Interviewer: The target is a cyanobacterial response regulator with CheY-like receiver and HD-GYP domains, possibly just one domain here: MQQQPMIDSSVTNISTTRRILFVDDEFDVRRVVQTCLEKIAHWTVIVAESGEEGLQKARTEQPDAIVLDVMMPVIDGSQFLSALLAQPETRSIPVVLLTAKADSLDVKQYEEMGIKGLIGKPFNPLTLHREIATALNWVV

The starting nanobody, numbered sequentially, is: QVQLQESGGGLVQAGGSLRLSCAASGSVSNWYQLTWYRQAPGKQREWVATMVSVGIEVYASSVEGRFTLSRDNAKNTVYLQMNSLKPEDTAVYYCNLKGSSGSYWGQGTQVTVSS

Folding the sequences together gives this model.
Amino acid sequence: MQQQPMIDSSVTNISTTRRILFVDDEFDVRRVVQTCLEKIAHWTVIVAESGEEGLQKARTEQPDAIVLDVMMPVIDGSQFLSALLAQPETRSIPVVLLTAKADSLDVKQYEEMGIKGLIGKPFNPLTLHREIATALNWVV
Amino acid sequence: QVQLQESGGGLVQAGGSLRLSCAASGSVSNWYQLTWYRQAPGKQREWVATMVSVGIEVYASSVEGRFTLSRDNAKNTVYLQMNSLKPEDTAVYYCNLKGSSGSYWGQGTQVTVSS
């Protein structure tokens, strides 16, 4: 996080466009989240429908953050995080979890793996950008 | 609480149009998302379209360009205008409303498109 690098009055904001990788296996969720974050927060949203695609895009797209559905087939959230941490080019990308059953999740395990926050499903798509930004200590 | 009533289904020939309504009654303040789903016999429920309360609309690729969402806030009603209907659009159509007070489902309305 940085600073107040410039006070030029001709710019509207210093840090404006964030790149989010959103990983969720549900097609409707991906479309609604992508559209809302892009139109409301003016972020760029990269979507992945599986953990495997998400890991590939984390490496190739180098997003500013990943929002990750915990309960995916084949690769679950802890396996995804372990794979990110294993690679130098992705281990520093911050992760926010998304979960339908936050109270049944072993939150301590995920906190020890370095997640930045946890957001419950169902979530409000109008305010999701604020929840993500709060978890990441971003200005919105 | 909130009750949803779908209406506007029926029998129509291929190429025709129908307008479905999802009317909400009860404490409907602070809703943020209304979604249309459909389910054909023997198939899983399929997402059709979603309206977010600020006017953002998202459509499944199978219906984009043919179906249009709209709303009448005075009547607490969201509409699904279905044009250029095809036999594969035949299904029971359901609406789901999400808001601060919870998630609610209607009972569905049958749409049948004959060739």

Where does it sit?

Designer: Against the target's helical residues Phe27, Asp28, Arg31, Val32, Thr35, Cys36 and Ile40, and its loop from Pro122 to Leu126. All structures and outcomes here are computed, not measured. Each step alters the best nanobody so far, called the reference.

Interviewer: What does Y32N/K98F do?

Designer: Tyr32, in CDR1, rests against target Asn124, Pro125 and Leu126; Lys98, in CDR3, has no stable partner. The modelled interface deteriorates sharply. Asn32 keeps only Asn124, and Phe98 reaching target Pro122 apparently cannot compensate for the lost ring.

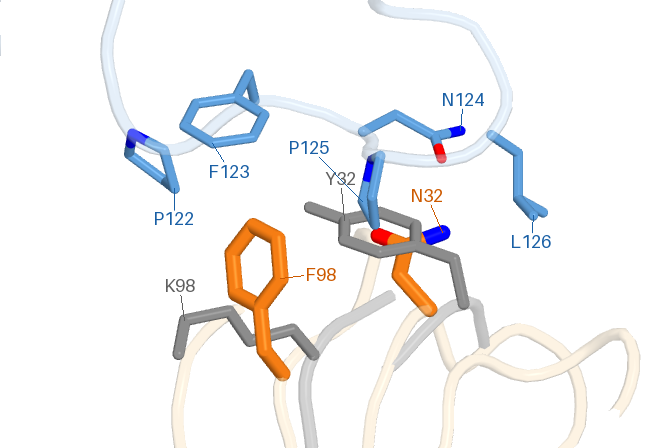
Y32N/K98F beside target Pro122 to Leu126, with old side chains gray, new ones orange and target residues blue. Dashes in these pictures mark polar contacts in a single prediction; the text counts only contacts that most of the models share.

Interviewer: And Q33S/E57T?

Designer: Gln33, in CDR1, grazes target Val32 and Pro125; Glu57, in CDR2, makes no lasting contact. The modelled interface deteriorates badly. Neither replacement engages the target, while Tyr32 gains target Phe123. The contacts don't explain so large a loss.

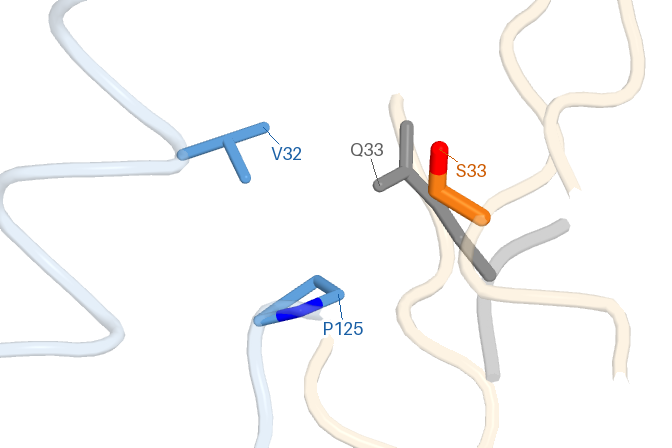
Q33S with target Val32 and Pro125.

Interviewer: What about T50Y/I56L?

Designer: Both lie in CDR2, Thr50 against target Val32 and Ile56 against target Thr35, Cys36, Lys39 and Ile40. The modelled interface deteriorates severely, leaving no reliable placement. Tyrosine may be too bulky, or leucine's branching may fit poorly.

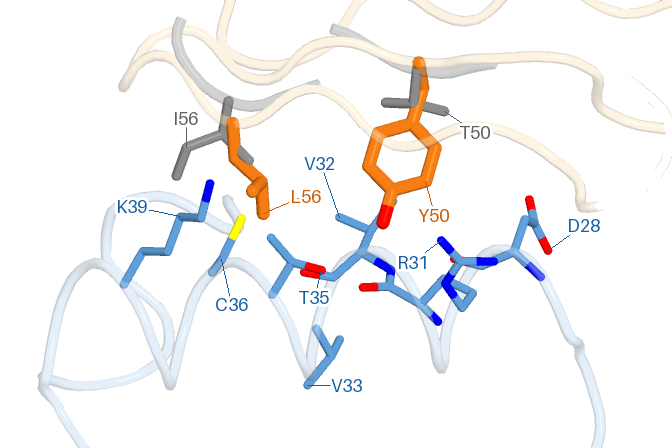
T50Y/I56L overlaid on the reference pose, near target Val32, Thr35 and Cys36.

Interviewer: Y32G/V58H?

Designer: Tyr32 covers the target loop, and CDR2's Val58 meets target Arg31, Val32 and Thr35. A steep deterioration of the modelled interface follows, and the pose becomes uncertain. Losing the ring and crowding the helix are both plausible causes.

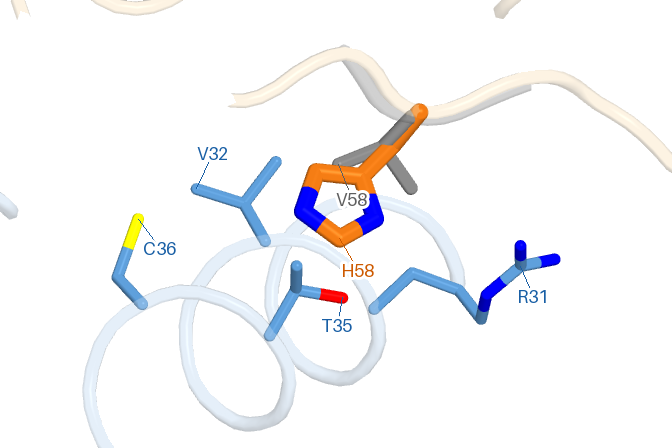
V58H overlaid on the reference pose, near target Arg31, Val32 and Thr35.

Interviewer: How does Q33S/K98Q fare?

Designer: Gln33 skims target Val32 and Pro125, while Lys98 has no regular contact. The modelled interface deteriorates. Ser33 loses touch, and Gln98 only brushes target Pro122. Both steps containing Q33S lose ground, hinting that glutamine helps there.

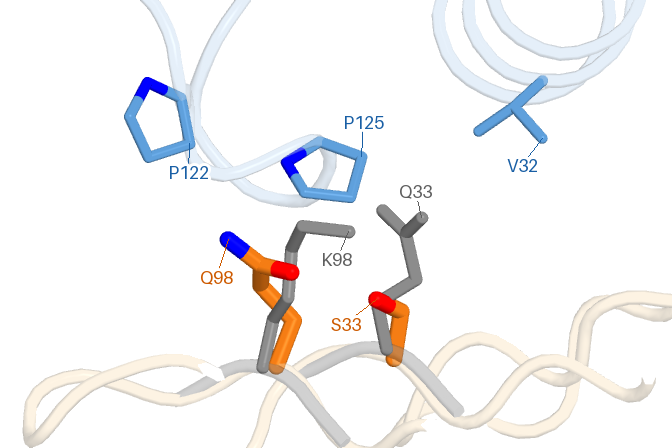
Q33S/K98Q with target Val32, Pro122 and Pro125.

Interviewer: And V52A/I56Q?

Designer: Val52, in CDR2, bridges target Cys36, Pro125 and Leu126, and Ile56 lies along the helix. The modelled interface deteriorates greatly, with no dependable pose. Shrinking one side chain and making the other polar probably leaves this hydrophobic patch poorly covered.

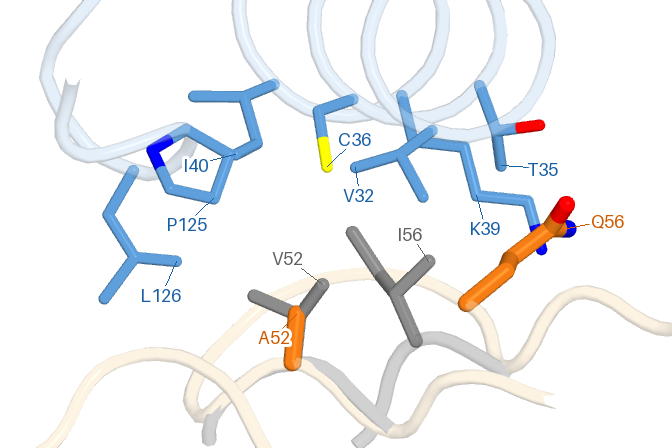
V52A/I56Q overlaid on the reference pose, near target Cys36, Ile40 and Leu126.

Interviewer: What happens with Y32W/Y59W?

Designer: Tyr32 contacts target Asn124 to Leu126, and CDR2's Tyr59 hydrogen-bonds through its backbone to target Arg31. The modelled interface improves, making this the reference. Trp32 spans target Pro122 to Pro125, while Trp59 only grazes Arg31. Framework Tyr37 gains target Asp28, and Ile56 loses target Cys36. Broader loop coverage may help, though neither substitution is isolated.

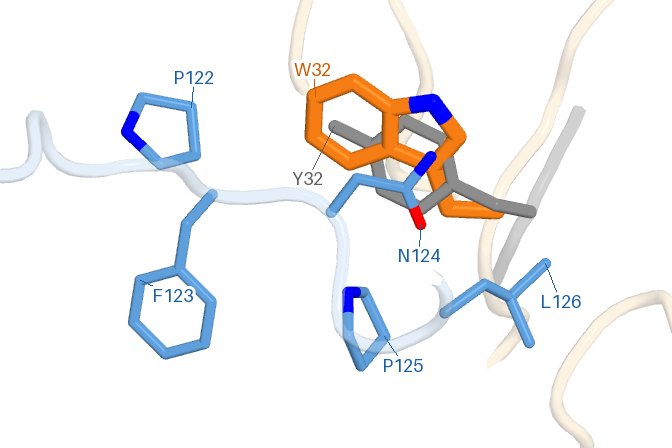
Y32W with target Pro122 to Leu126.

Interviewer: V52S/V58L?

Designer: Val52 sits against target Cys36, Pro125 and Leu126, and Val58 against target Arg31, Val32 and Thr35. The modelled interface deteriorates sharply, and the nanobody's position is unclear. Both sites lose branching next to the backbone, which may matter for a close fit.

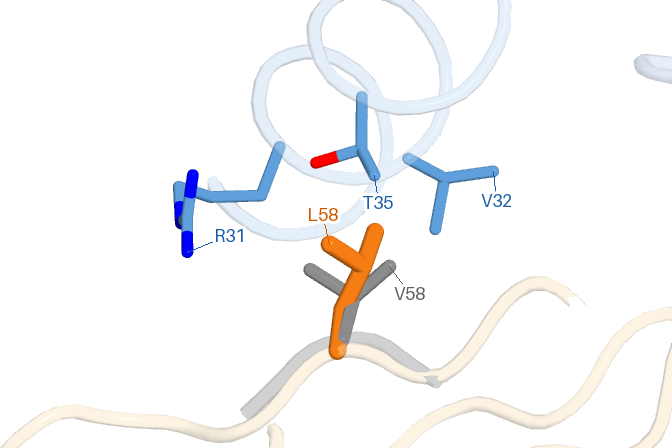
V58L overlaid on the reference pose, near target Arg31, Val32 and Thr35.

Interviewer: What about V52T/V54G?

Designer: Val52 has those same partners, and nearby Val54 touches target Leu126. Here the modelled interface improves, and both substitutions carry forward. Thr52 retains Leu126, which Gly54 just skims. Ile56 regains target Cys36, and Trp32 loses target Pro125. Threonine preserves valine's shape, and glycine may let CDR2 settle more easily.

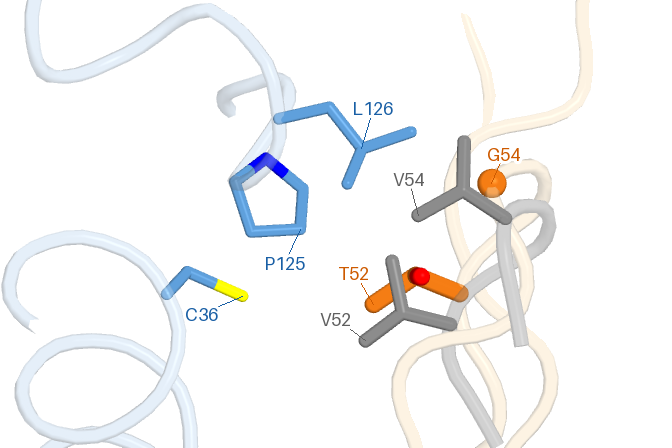
V52T/V54G with target Cys36, Pro125 and Leu126.

Interviewer: And W32I/K98R?

Designer: Trp32 covers target Pro122, Phe123 and Asn124, and Lys98 now touches Pro122 too. The modelled interface deteriorates heavily. Ile32 reaches only target Asn124 and Pro125, while Arg98 keeps Pro122 and hydrogen-bonds to Phe123's backbone. That bond seemingly cannot replace a broad aromatic face.

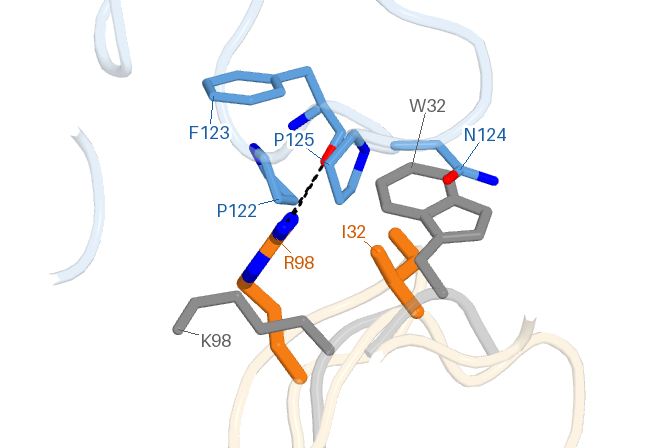
W32I/K98R with target Pro122 to Pro125.

Interviewer: How about W32Y/G99N?

Designer: Trp32 lies across target Pro122 to Asn124, and CDR3's Gly99 brushes Pro122. The modelled interface improves, so this becomes the reference. Tyr32 keeps the same partners and Asn99 the same faint touch, leaving the gain unexplained. Tryptophan is evidently not required for that coverage.

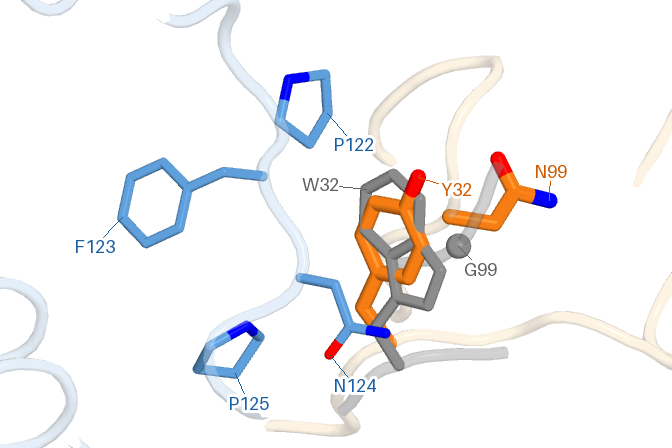
W32Y/G99N with target Pro122 to Pro125.

Interviewer: T52I/N99E?

Designer: Thr52 now meets target Pro125 and Leu126, and Asn99 grazes target Pro122. The modelled interface deteriorates steeply. Ile52 keeps both partners, while Glu99 loses contact. The extra bulk or the new charge could be responsible.

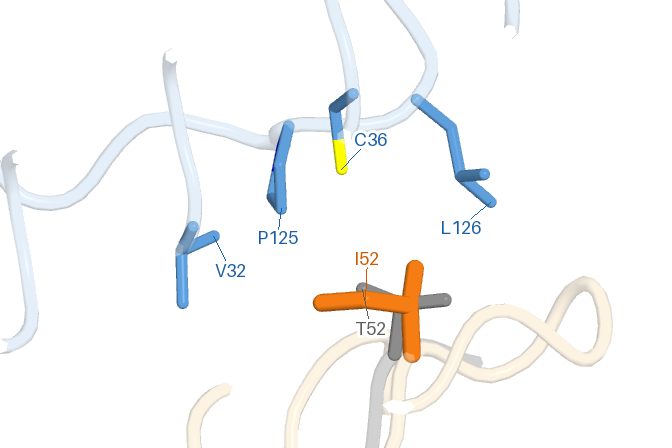
T52I with target Val32, Cys36, Pro125 and Leu126.

Interviewer: What does Y32S/N99Y do?

Designer: Tyr32 spans target Pro122 to Asn124, with Asn99 lightly touching Pro122. The modelled interface deteriorates drastically, and no trustworthy pose emerges. A ring at 99 apparently cannot stand in for one at 32.

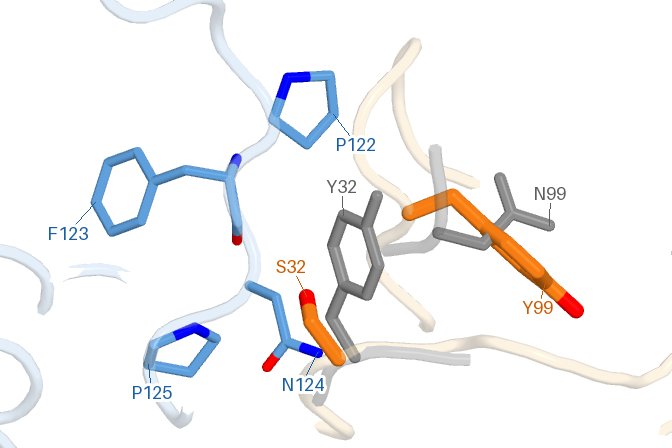
Y32S/N99Y overlaid on the reference pose, near target Pro122 to Pro125.

Interviewer: And T50Y/G54T?

Designer: Thr50 contacts target Val32, and Gly54 skims target Leu126. The modelled interface deteriorates severely, with the placement in doubt. Tyr50 has now accompanied this result with different partners, suggesting too little room for a ring.

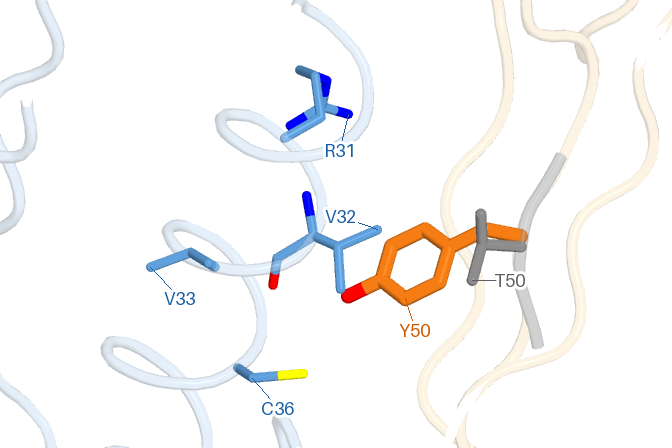
T50Y overlaid on the reference pose, near target Arg31, Val32 and Cys36.

Interviewer: Y32W/K98L?

Designer: Tyr32 covers target Pro122 to Asn124, and Lys98 leans on Pro122. The modelled interface holds about level, so the reference stays. Both replacements keep those contacts, and Ile56 adds target Lys39. Either ring seems to serve, and position 98 may not need a charge.

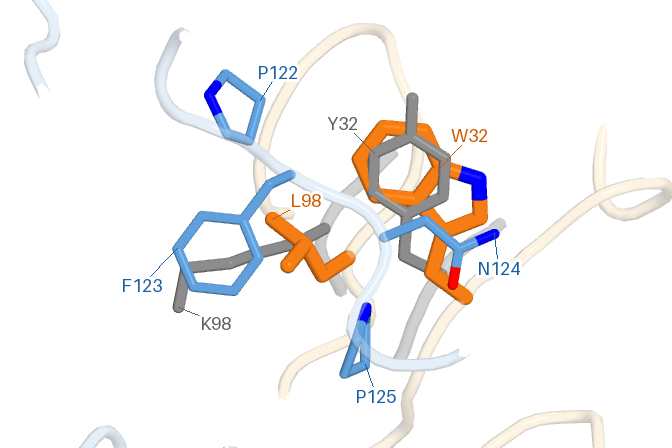
Y32W/K98L with target Pro122 to Pro125.

Interviewer: What about T50D/K98G?

Designer: Thr50 rests on target Val32, and Lys98 on target Pro122. The modelled interface deteriorates greatly, without a credible pose. Aspartate likely suits the nonpolar valine poorly, and glycine leaves no side chain for the proline.

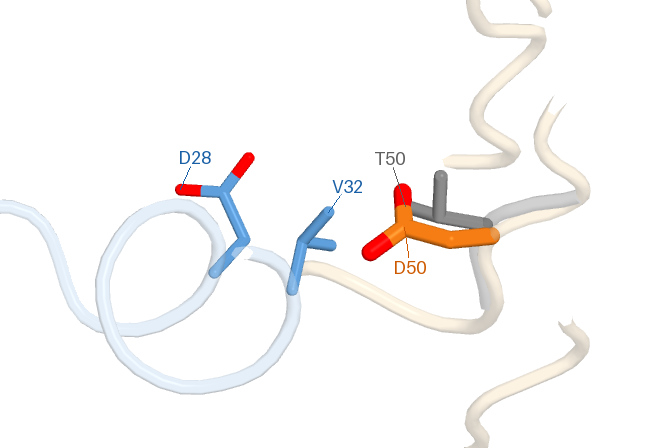
T50D overlaid on the reference pose, near target Asp28 and Val32.

Interviewer: And I56F/W59I?

Designer: Ile56 touches target Cys36 and Ile40, while Trp59 brushes target Arg31. The modelled interface deteriorates sharply, and the pose shifts. Phe56 meets target Val32, Thr35, Cys36, Pro125 and Leu126, and Ile59 loses contact. Gln33 gains target Asp28, Val29 and Val32, but Tyr32 loses target Phe123 and Asn124, and Tyr37 its hydrogen bond to Asp28. The larger ring may pry the nanobody out of place.

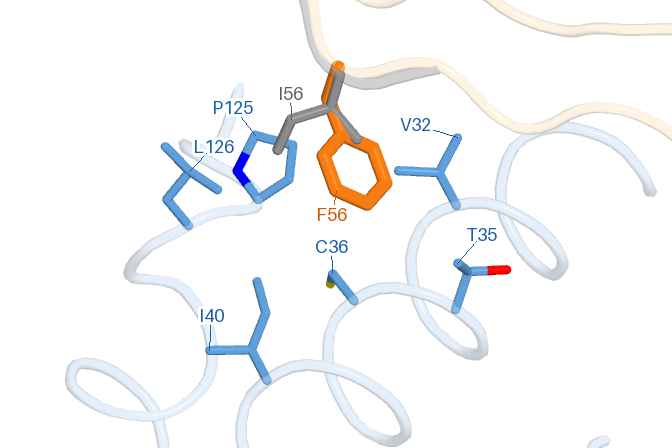
I56F with the old binder overlaid on the new pose, near target Cys36, Ile40 and Leu126.

Interviewer: Which design is best overall?

Designer: The one carrying V52T/V54G/Y59W/G99N, whose modelled interface is confident and greatly improved over the start: QVQLQESGGGLVQAGGSLRLSCAASGSVSNWYQLTWYRQAPGKQREWVATMTSGGIEVWASSVEGRFTLSRDNAKNTVYLQMNSLKPEDTAVYYCNLKNSSGSYWGQGTQVTVSS

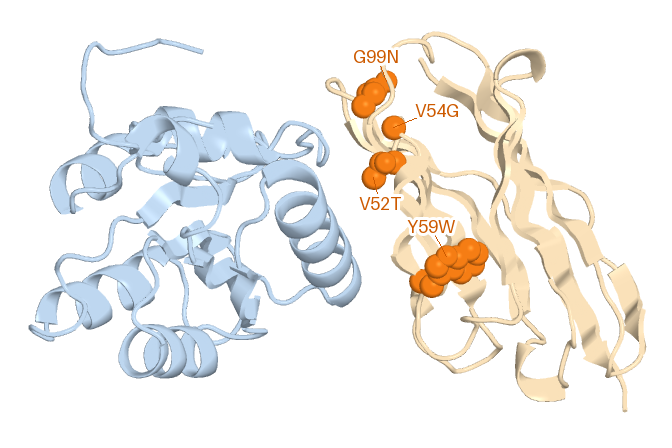
The final complex, target pale blue and binder pale orange, with side chains that differ from the start as orange spheres.

Interviewer: So what does this target want?

Designer: The predictions favor an aromatic residue, tyrosine or tryptophan, at nanobody position 32, covering target Pro122 to Asn124, with lysine or leucine at 98 against Pro122. In CDR2 they favor compact branched side chains: Thr50 on target Val32, threonine or valine at 52 by target Pro125 and Leu126, Ile56 on target Cys36 and Ile40, and Val58 on target Arg31, Val32 and Thr35. Framework Trp47 covers target Phe27, Asp28 and Arg31, and Tyr37 hydrogen-bonds to Asp28, though neither is varied.

They disfavor losing the ring at 32, adding bulk or charge at 50, reshaping 52, 56 or 58, and serine at 33. Because the substitutions come in pairs, each single-position preference remains an inference.